Nanobody edits against a VOC domain-containing protein

The target, a VOC domain-containing protein: MPVTGPDFVSLQVRDLDAAQAFYEQYLGLVRSQAGPPHAVVFETKPIAFALRDVVPGTDLASVAQPGIGAAIWLHGTGVQAIHDALVADGHTIVSAPVDGPFGRTFTFADPDGYHVTLHDRA

The starting nanobody, numbered sequentially along the chain: DVQLQASGGGSVQAGGSLRLSCVASQNVSDFSVVGWYRQVPGSQRERVALILAGRAIYAGSVEGRFTISRDNAKNSIYLQMNNLKPEDSAVYYCRAIRGESYWGQGTQVTVSS

A model of the two together, with the target as the first chain:
Amino acid sequence: MPVTGPDFVSLQVRDLDAAQAFYEQYLGLVRSQAGPPHAVVFETKPIAFALRDVVPGTDLASVAQPGIGAAIWLHGTGVQAIHDALVADGHTIVSAPVDGPFGRTFTFADPDGYHVTLHDRA
Amino acid sequence: DVQLQASGGGSVQAGGSLRLSCVASQNVSDFSVVGWYRQVPGSQRERVALILAGRAIYAGSVEGRFTISRDNAKNSIYLQMNNLKPEDSAVYYCRAIRGESYWGQGTQVTVSS
């Protein structure tokens, strides 16, 4: 079978520059130099994570939690420090940090209301 | 039980430089986030610079002009402020976060045109 699995995730965002700044500043993601126009593709593993302008016909402003029903999990280090910085700057924490089978894990709402979970076990 | 002592403020003409220091009563490496904030009268404290997960993060208004650093041997956090502008005038507070937030007493920076 030529399909190899999930390869790319992109989120539609209201303000591409603001969303890019958020993920770079708090999560330390690095923008790829290659990518389509009107998108920010991050150099992430195992697959690419990206932000993009809203496609025509989508009214993201009328949606309280975009992406509901799908889970967005990002792996990294410094999970507690990222949480503490988000709290200090007034960002929304959906679920407080807990230790579990995926390490130290918490969930925040990004600027567009996507719920994103960080954890530190590979 | 954590004490932060901020110093290094003063008066300077626009284009000048100042270096702020913050000495902690406990190892500065024990805090998950350290940084500097500033406040003008009648406004909320605003973030100036943080060290978070090994990365320095700056407010856009100070990027390229200010540099945050940490010296674990001296148990200190620094803010080097270059090319100062009158709008940088504020009380500057150091902050350290370890579950809870700890603040220094502040040091006044005044930049005259």

All structures here were computed, and every statement about binding is a prediction drawn from a modeled interface, not a measurement.

Design 1. L52I, in CDR2, was predicted to boost binding. The leucine had rested against the target's A81, I82 and A85, and isoleucine kept all three while adding Y26. Branching closer to the backbone probably suited this hydrophobic patch between helices. This design became the baseline.

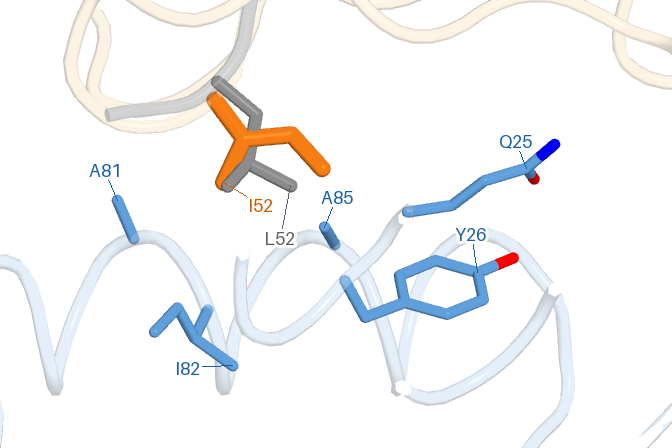
L52I beside target Y26, A81, I82 and A85, with the old side chain gray, the new one orange and target residues blue. Each close-up shows one of several predicted models, with close polar atoms joined by dashes; the text counts only contacts that most of the models share.

Design 2. S32W together with I52L gave a large predicted loss. In CDR1, S32 had touched target A81 and hydrogen-bonded to D84, while I52 had filled the hydrophobic patch. The variant had no reliable placement on the target. Tryptophan may have been too bulky, but the return to leucine could also have contributed. Both edits were dropped.

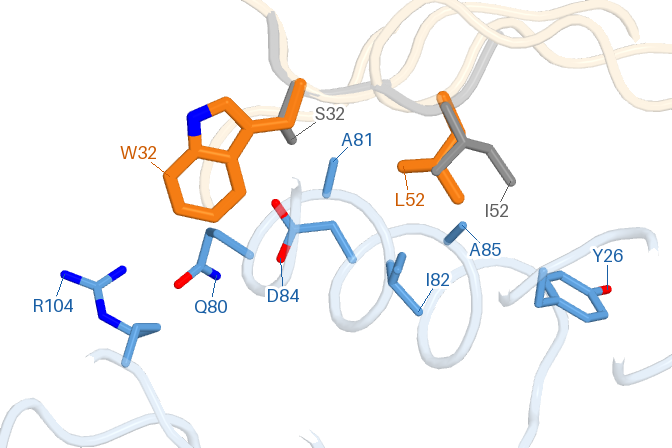
S32W and I52L laid onto the earlier pose, near target Y26, A81, D84 and A85.

Design 3. Combining I57L and Y58F was predicted to diminish binding sharply. I57 had leaned on target Q25, which Y58 only grazed. These edits merely moved a branch and removed a hydroxyl, yet the complex became uncertain. The old contacts offered no clear explanation, and the baseline stood.

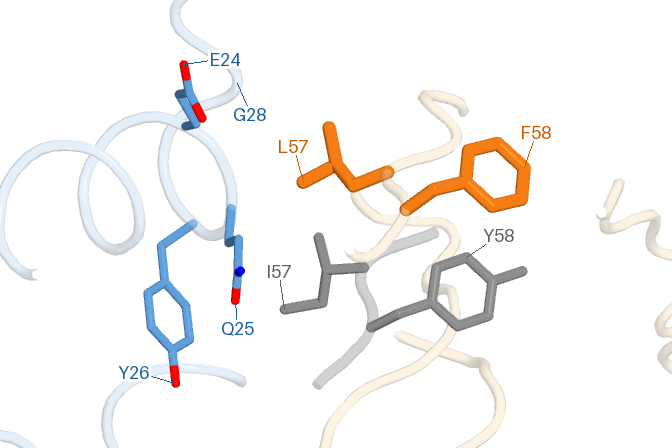
I57L and Y58F near target E24, Q25 and Y26.

Design 4. R55K with I57F was predicted to bind far worse and was set aside. R55 had lain against target G28 and hydrogen-bonded to the backbone of E24, Q25 and Y26. Lysine keeps the charge but lacks arginine's broad array of donors, and phenylalanine may have crowded target Q25. With no dependable pose, either explanation remained possible.

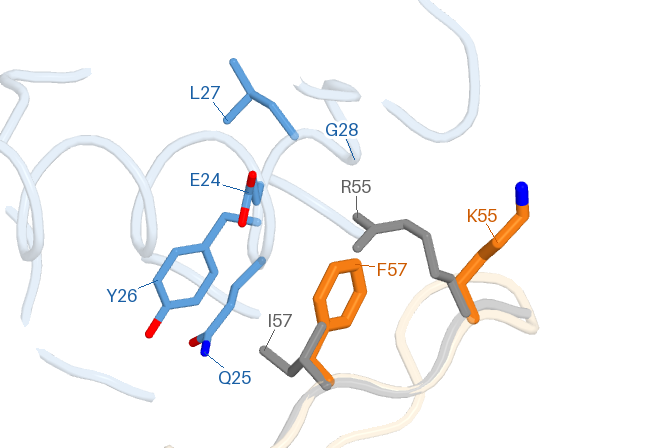
R55K and I57F superimposed on the earlier pose, by target E24, Q25, Y26 and G28.

Design 5. The pair S32I and R55I was predicted to be very harmful. Isoleucine's side chain could replace neither the serine's hydrogen bond to target D84 nor the arginine's bonds to the target backbone. Losing those polar anchors plausibly left the binder without a settled position, though their shares could not be separated. The baseline stayed.

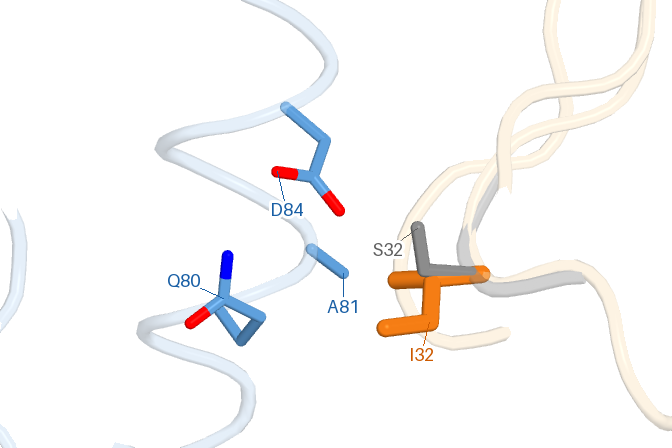
S32I laid onto the earlier pose, beside target Q80, A81 and D84.

Design 6. V33I and R55H brought a steep predicted loss, and neither was kept. V33 had nestled against target A81, D84 and A85, where an extra carbon might not fit. Histidine, shorter than arginine and mostly uncharged, might not reach the backbone around target Q25. No trustworthy pose emerged to distinguish these ideas.

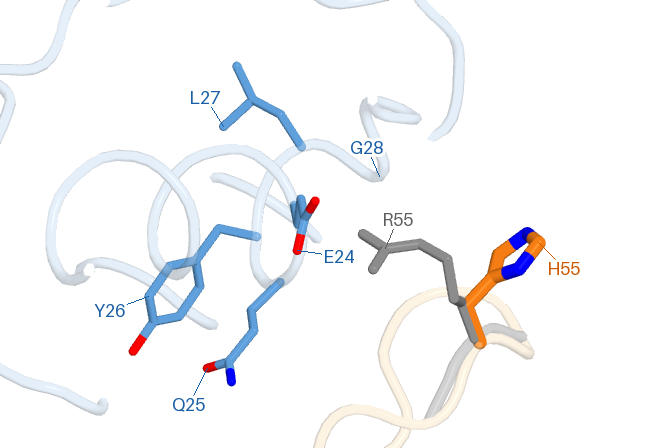
R55H placed on the earlier pose, with target residues E24 through G28.

Design 7. I52L plus R95W was predicted to bind much worse. In CDR3, R95 had pressed against target A88 and hydrogen-bonded to its backbone, a role a rigid indole would struggle to fill. Leucine also undid the first edit. The binder could not be placed with confidence, so design 1 remained the baseline.

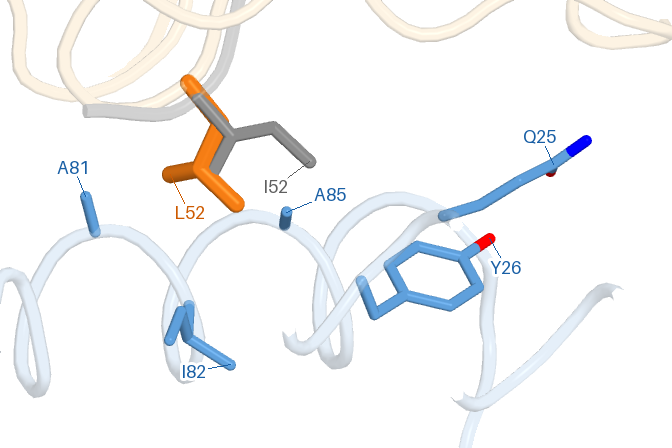
I52L overlaid on the earlier pose, among target Y26, A81, I82 and A85.

Design 8. D30S with I57T was predicted to be helpful. Binder position 30 had no lasting target contact before or after, and threonine lay against target Q25 as isoleucine had. The new contacts came from the framework: Y37 met target D89, and R47 both touched and hydrogen-bonded to target Y26. A smaller, polar residue beside the glutamine may have let the binder settle closer, although neither edit was tested alone. Both entered the new baseline.

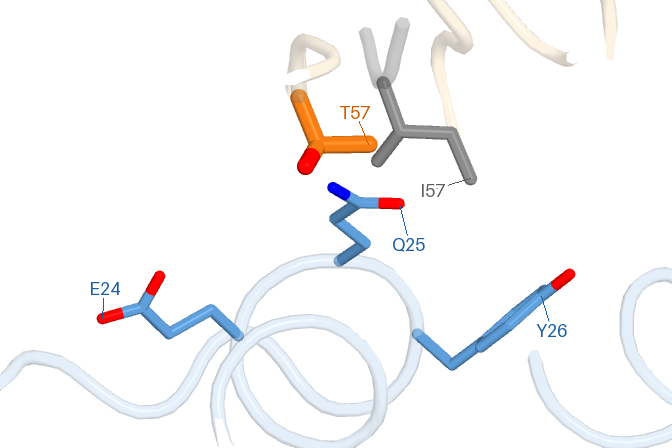
I57T next to target E24, Q25 and Y26.

Design 9. A53W and R55H were predicted to diminish binding greatly. A53 had only brushed target G78 and A81, while R55 had bonded to the backbone of Y26 and rested on G28. Tryptophan may have lacked room, and histidine again removed arginine's reach. The pose was unresolved, and both edits were discarded.

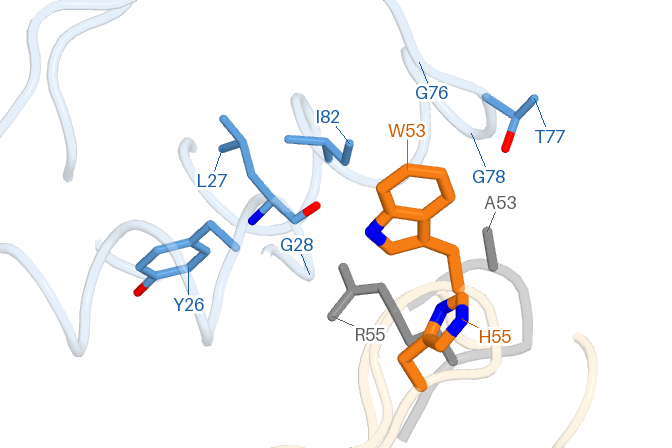
A53W and R55H near target Y26, G28, G78 and I82.

Design 10. Pairing A53G with A56P produced a large predicted loss. A53 had made only glancing contact with target G78 and A81, and A56 no consistent contact, so lost packing hardly explained the uncertain complex. Glycine loosens a backbone and proline restricts it, so CDR2 may have changed shape. The baseline held.

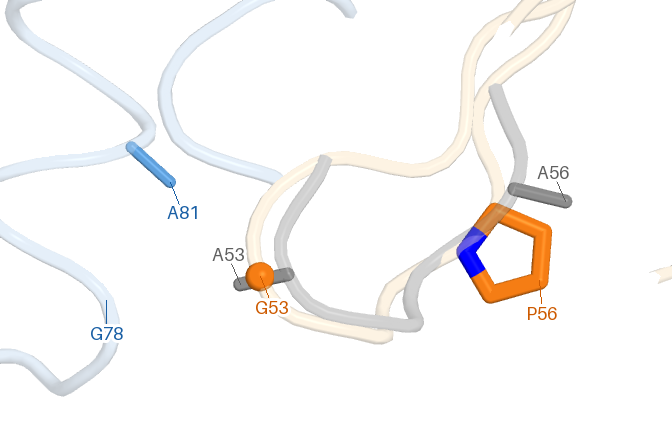
A53G and A56P, with target G78 and A81.

Design 11. I52A combined with R95F was predicted to be strongly harmful. Alanine was presumably too short to span target Y26, A81, I82 and A85 as I52 had. Phenylalanine could supply neither R95's hydrogen bond to the target's A88 backbone nor its salt bridge with D89. No credible pose remained, and the pair was dropped.

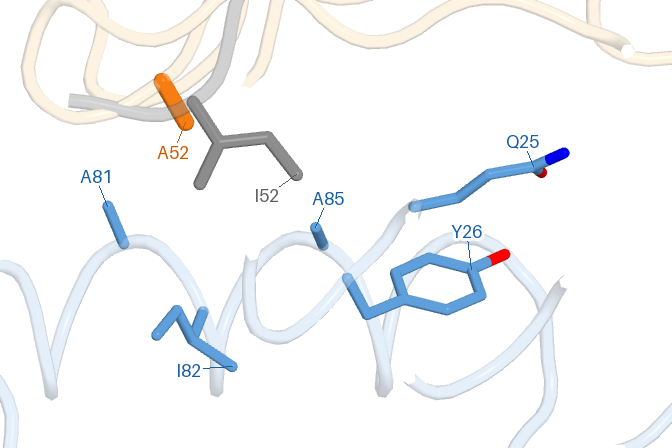
I52A laid onto the earlier pose, facing target Y26, A81, I82 and A85.

Design 12. With I52L and T57I, the nanobody was predicted to bind far worse. The edits restored the starting residues at the hydrophobic patch and beside target Q25, and the placement became unreliable. This suggested that I52, T57 or both mattered, and that S30 could not sustain the interface without them. The baseline was unchanged.

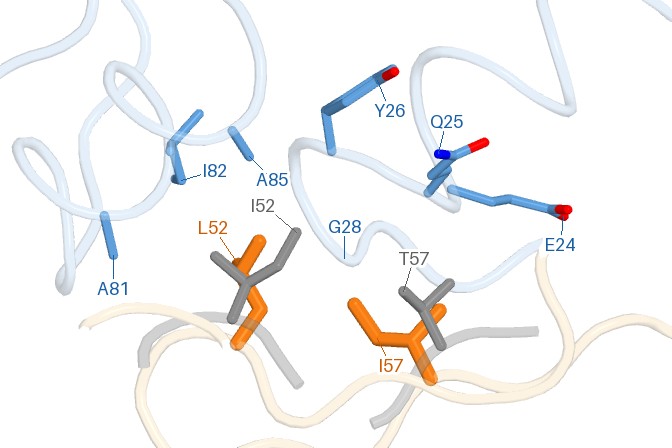
I52L and T57I near target Q25, Y26, A81, I82 and A85.

Design 13. S32Y alone caused a large predicted loss and was not kept. The serine had sat against target A81, and with tyrosine no convincing pose was found. Given the earlier tryptophan and isoleucine variants, the likeliest reading was that this spot against the helix had room only for a small side chain.

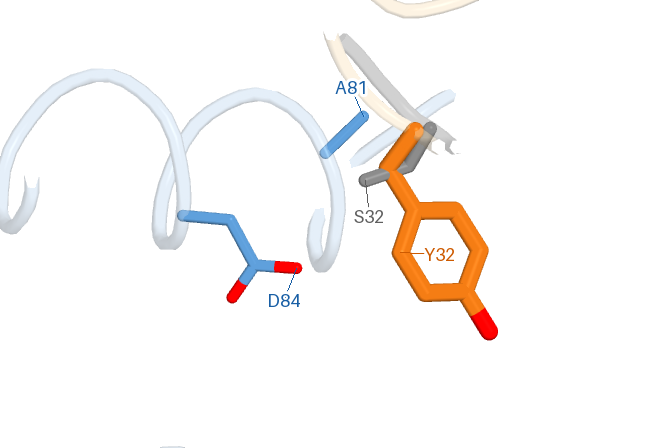
S32Y superimposed on the earlier pose, beside target A81 and D84.

Design 14. V33L and A59L were predicted to diminish binding severely. V33 had fitted against target A81 and A85, while A59 had just skimmed Q25. Both edits added bulk, and crowding at either site could explain why the binder no longer docked reliably. Design 8 remained the baseline.

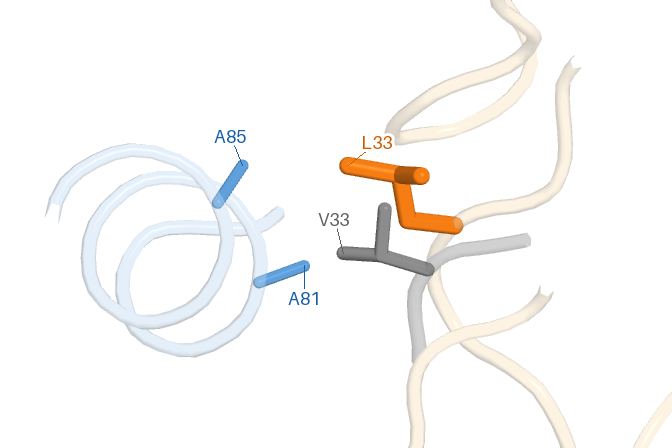
V33L with target A81 and A85.

Design 15. A59T with I97H was predicted to bind worse. The binder adopted a different pose, in which T59 lacked alanine's faint contact with target Q25, and H97 lay against target A18, whereas I97 had met A88. A polar ring may have suited that alanine less well, but the rearrangement obscured each edit's role. Neither was retained.

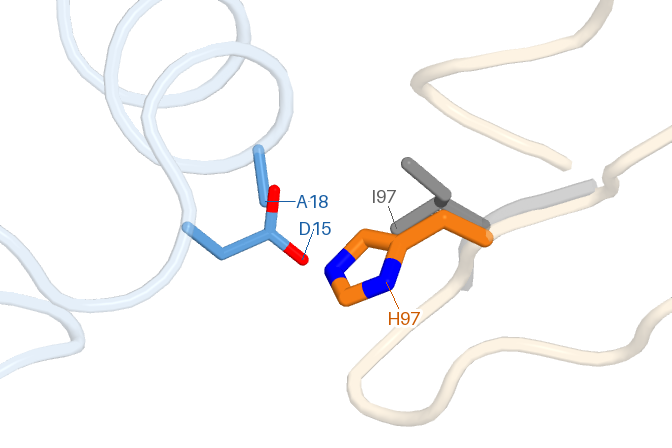
I97H near target D15 and A18, with the old binder laid onto the new pose.

Design 16. A56P and E100D gave a predicted gain and were carried forward. Neither binder position touched the target consistently, before or after, so direct contacts did not explain it. Proline may have steadied CDR2, or the shorter acid may have adjusted CDR3. The result also suggested that design 10's loss needed A53G, alone or in combination with proline.

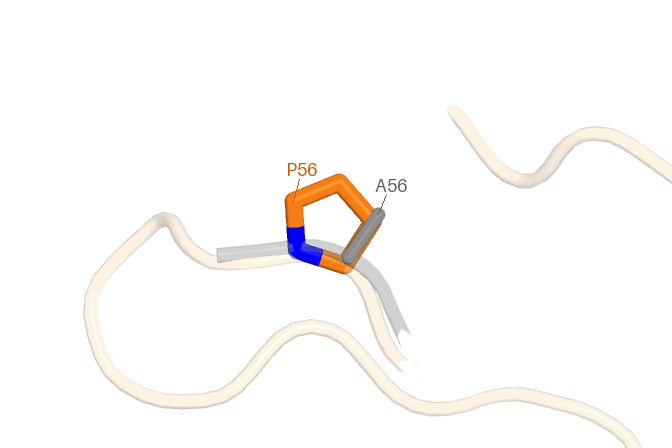
A56P, with no target residue close enough to be drawn.

Design 16 was the best overall, carrying D30S, L52I, A56P, I57T and E100D. It had a confidently modeled interface and was predicted to bind far better than the starting nanobody.

Its sequence: DVQLQASGGGSVQAGGSLRLSCVASQNVSSFSVVGWYRQVPGSQRERVALIIAGRPTYAGSVEGRFTISRDNAKNSIYLQMNNLKPEDSAVYYCRAIRGDSYWGQGTQVTVSS

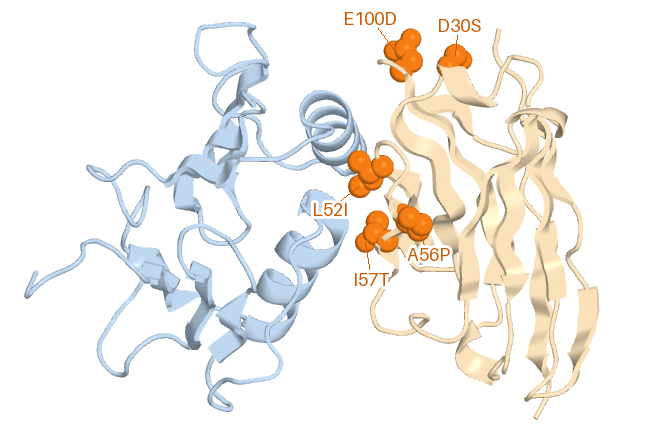
The final complex, with the target pale blue, the binder pale orange and side chains that differ from the start as orange spheres.

For this target, the predictions favored a close hydrophobic fit bordered by polar anchors. At the center, binder position 52 did best as isoleucine, spanning target Y26, A81, I82 and A85. Beside it, the compact V33 covered target A81 and A85, and the small S32 hydrogen-bonded to D84.

On one flank, the predictions favored long, positively charged R55, which bonded to the backbone of target Q25 and Y26, and small, polar T57, which joined the backbone of binder Y58 in hydrogen bonding to Q25. On the other, binder R95 and R47 formed salt bridges with target D89, Y37 added a hydrogen bond to it, and nonpolar I97 rested on A88. R47 also reached target Q25 and Y26.

The predictions argued most directly against bulk at binder position 32. Replacing R55, R95 or A53, enlarging V33, or putting leucine or alanine at position 52 also accompanied large predicted losses, though those were seen only in paired edits.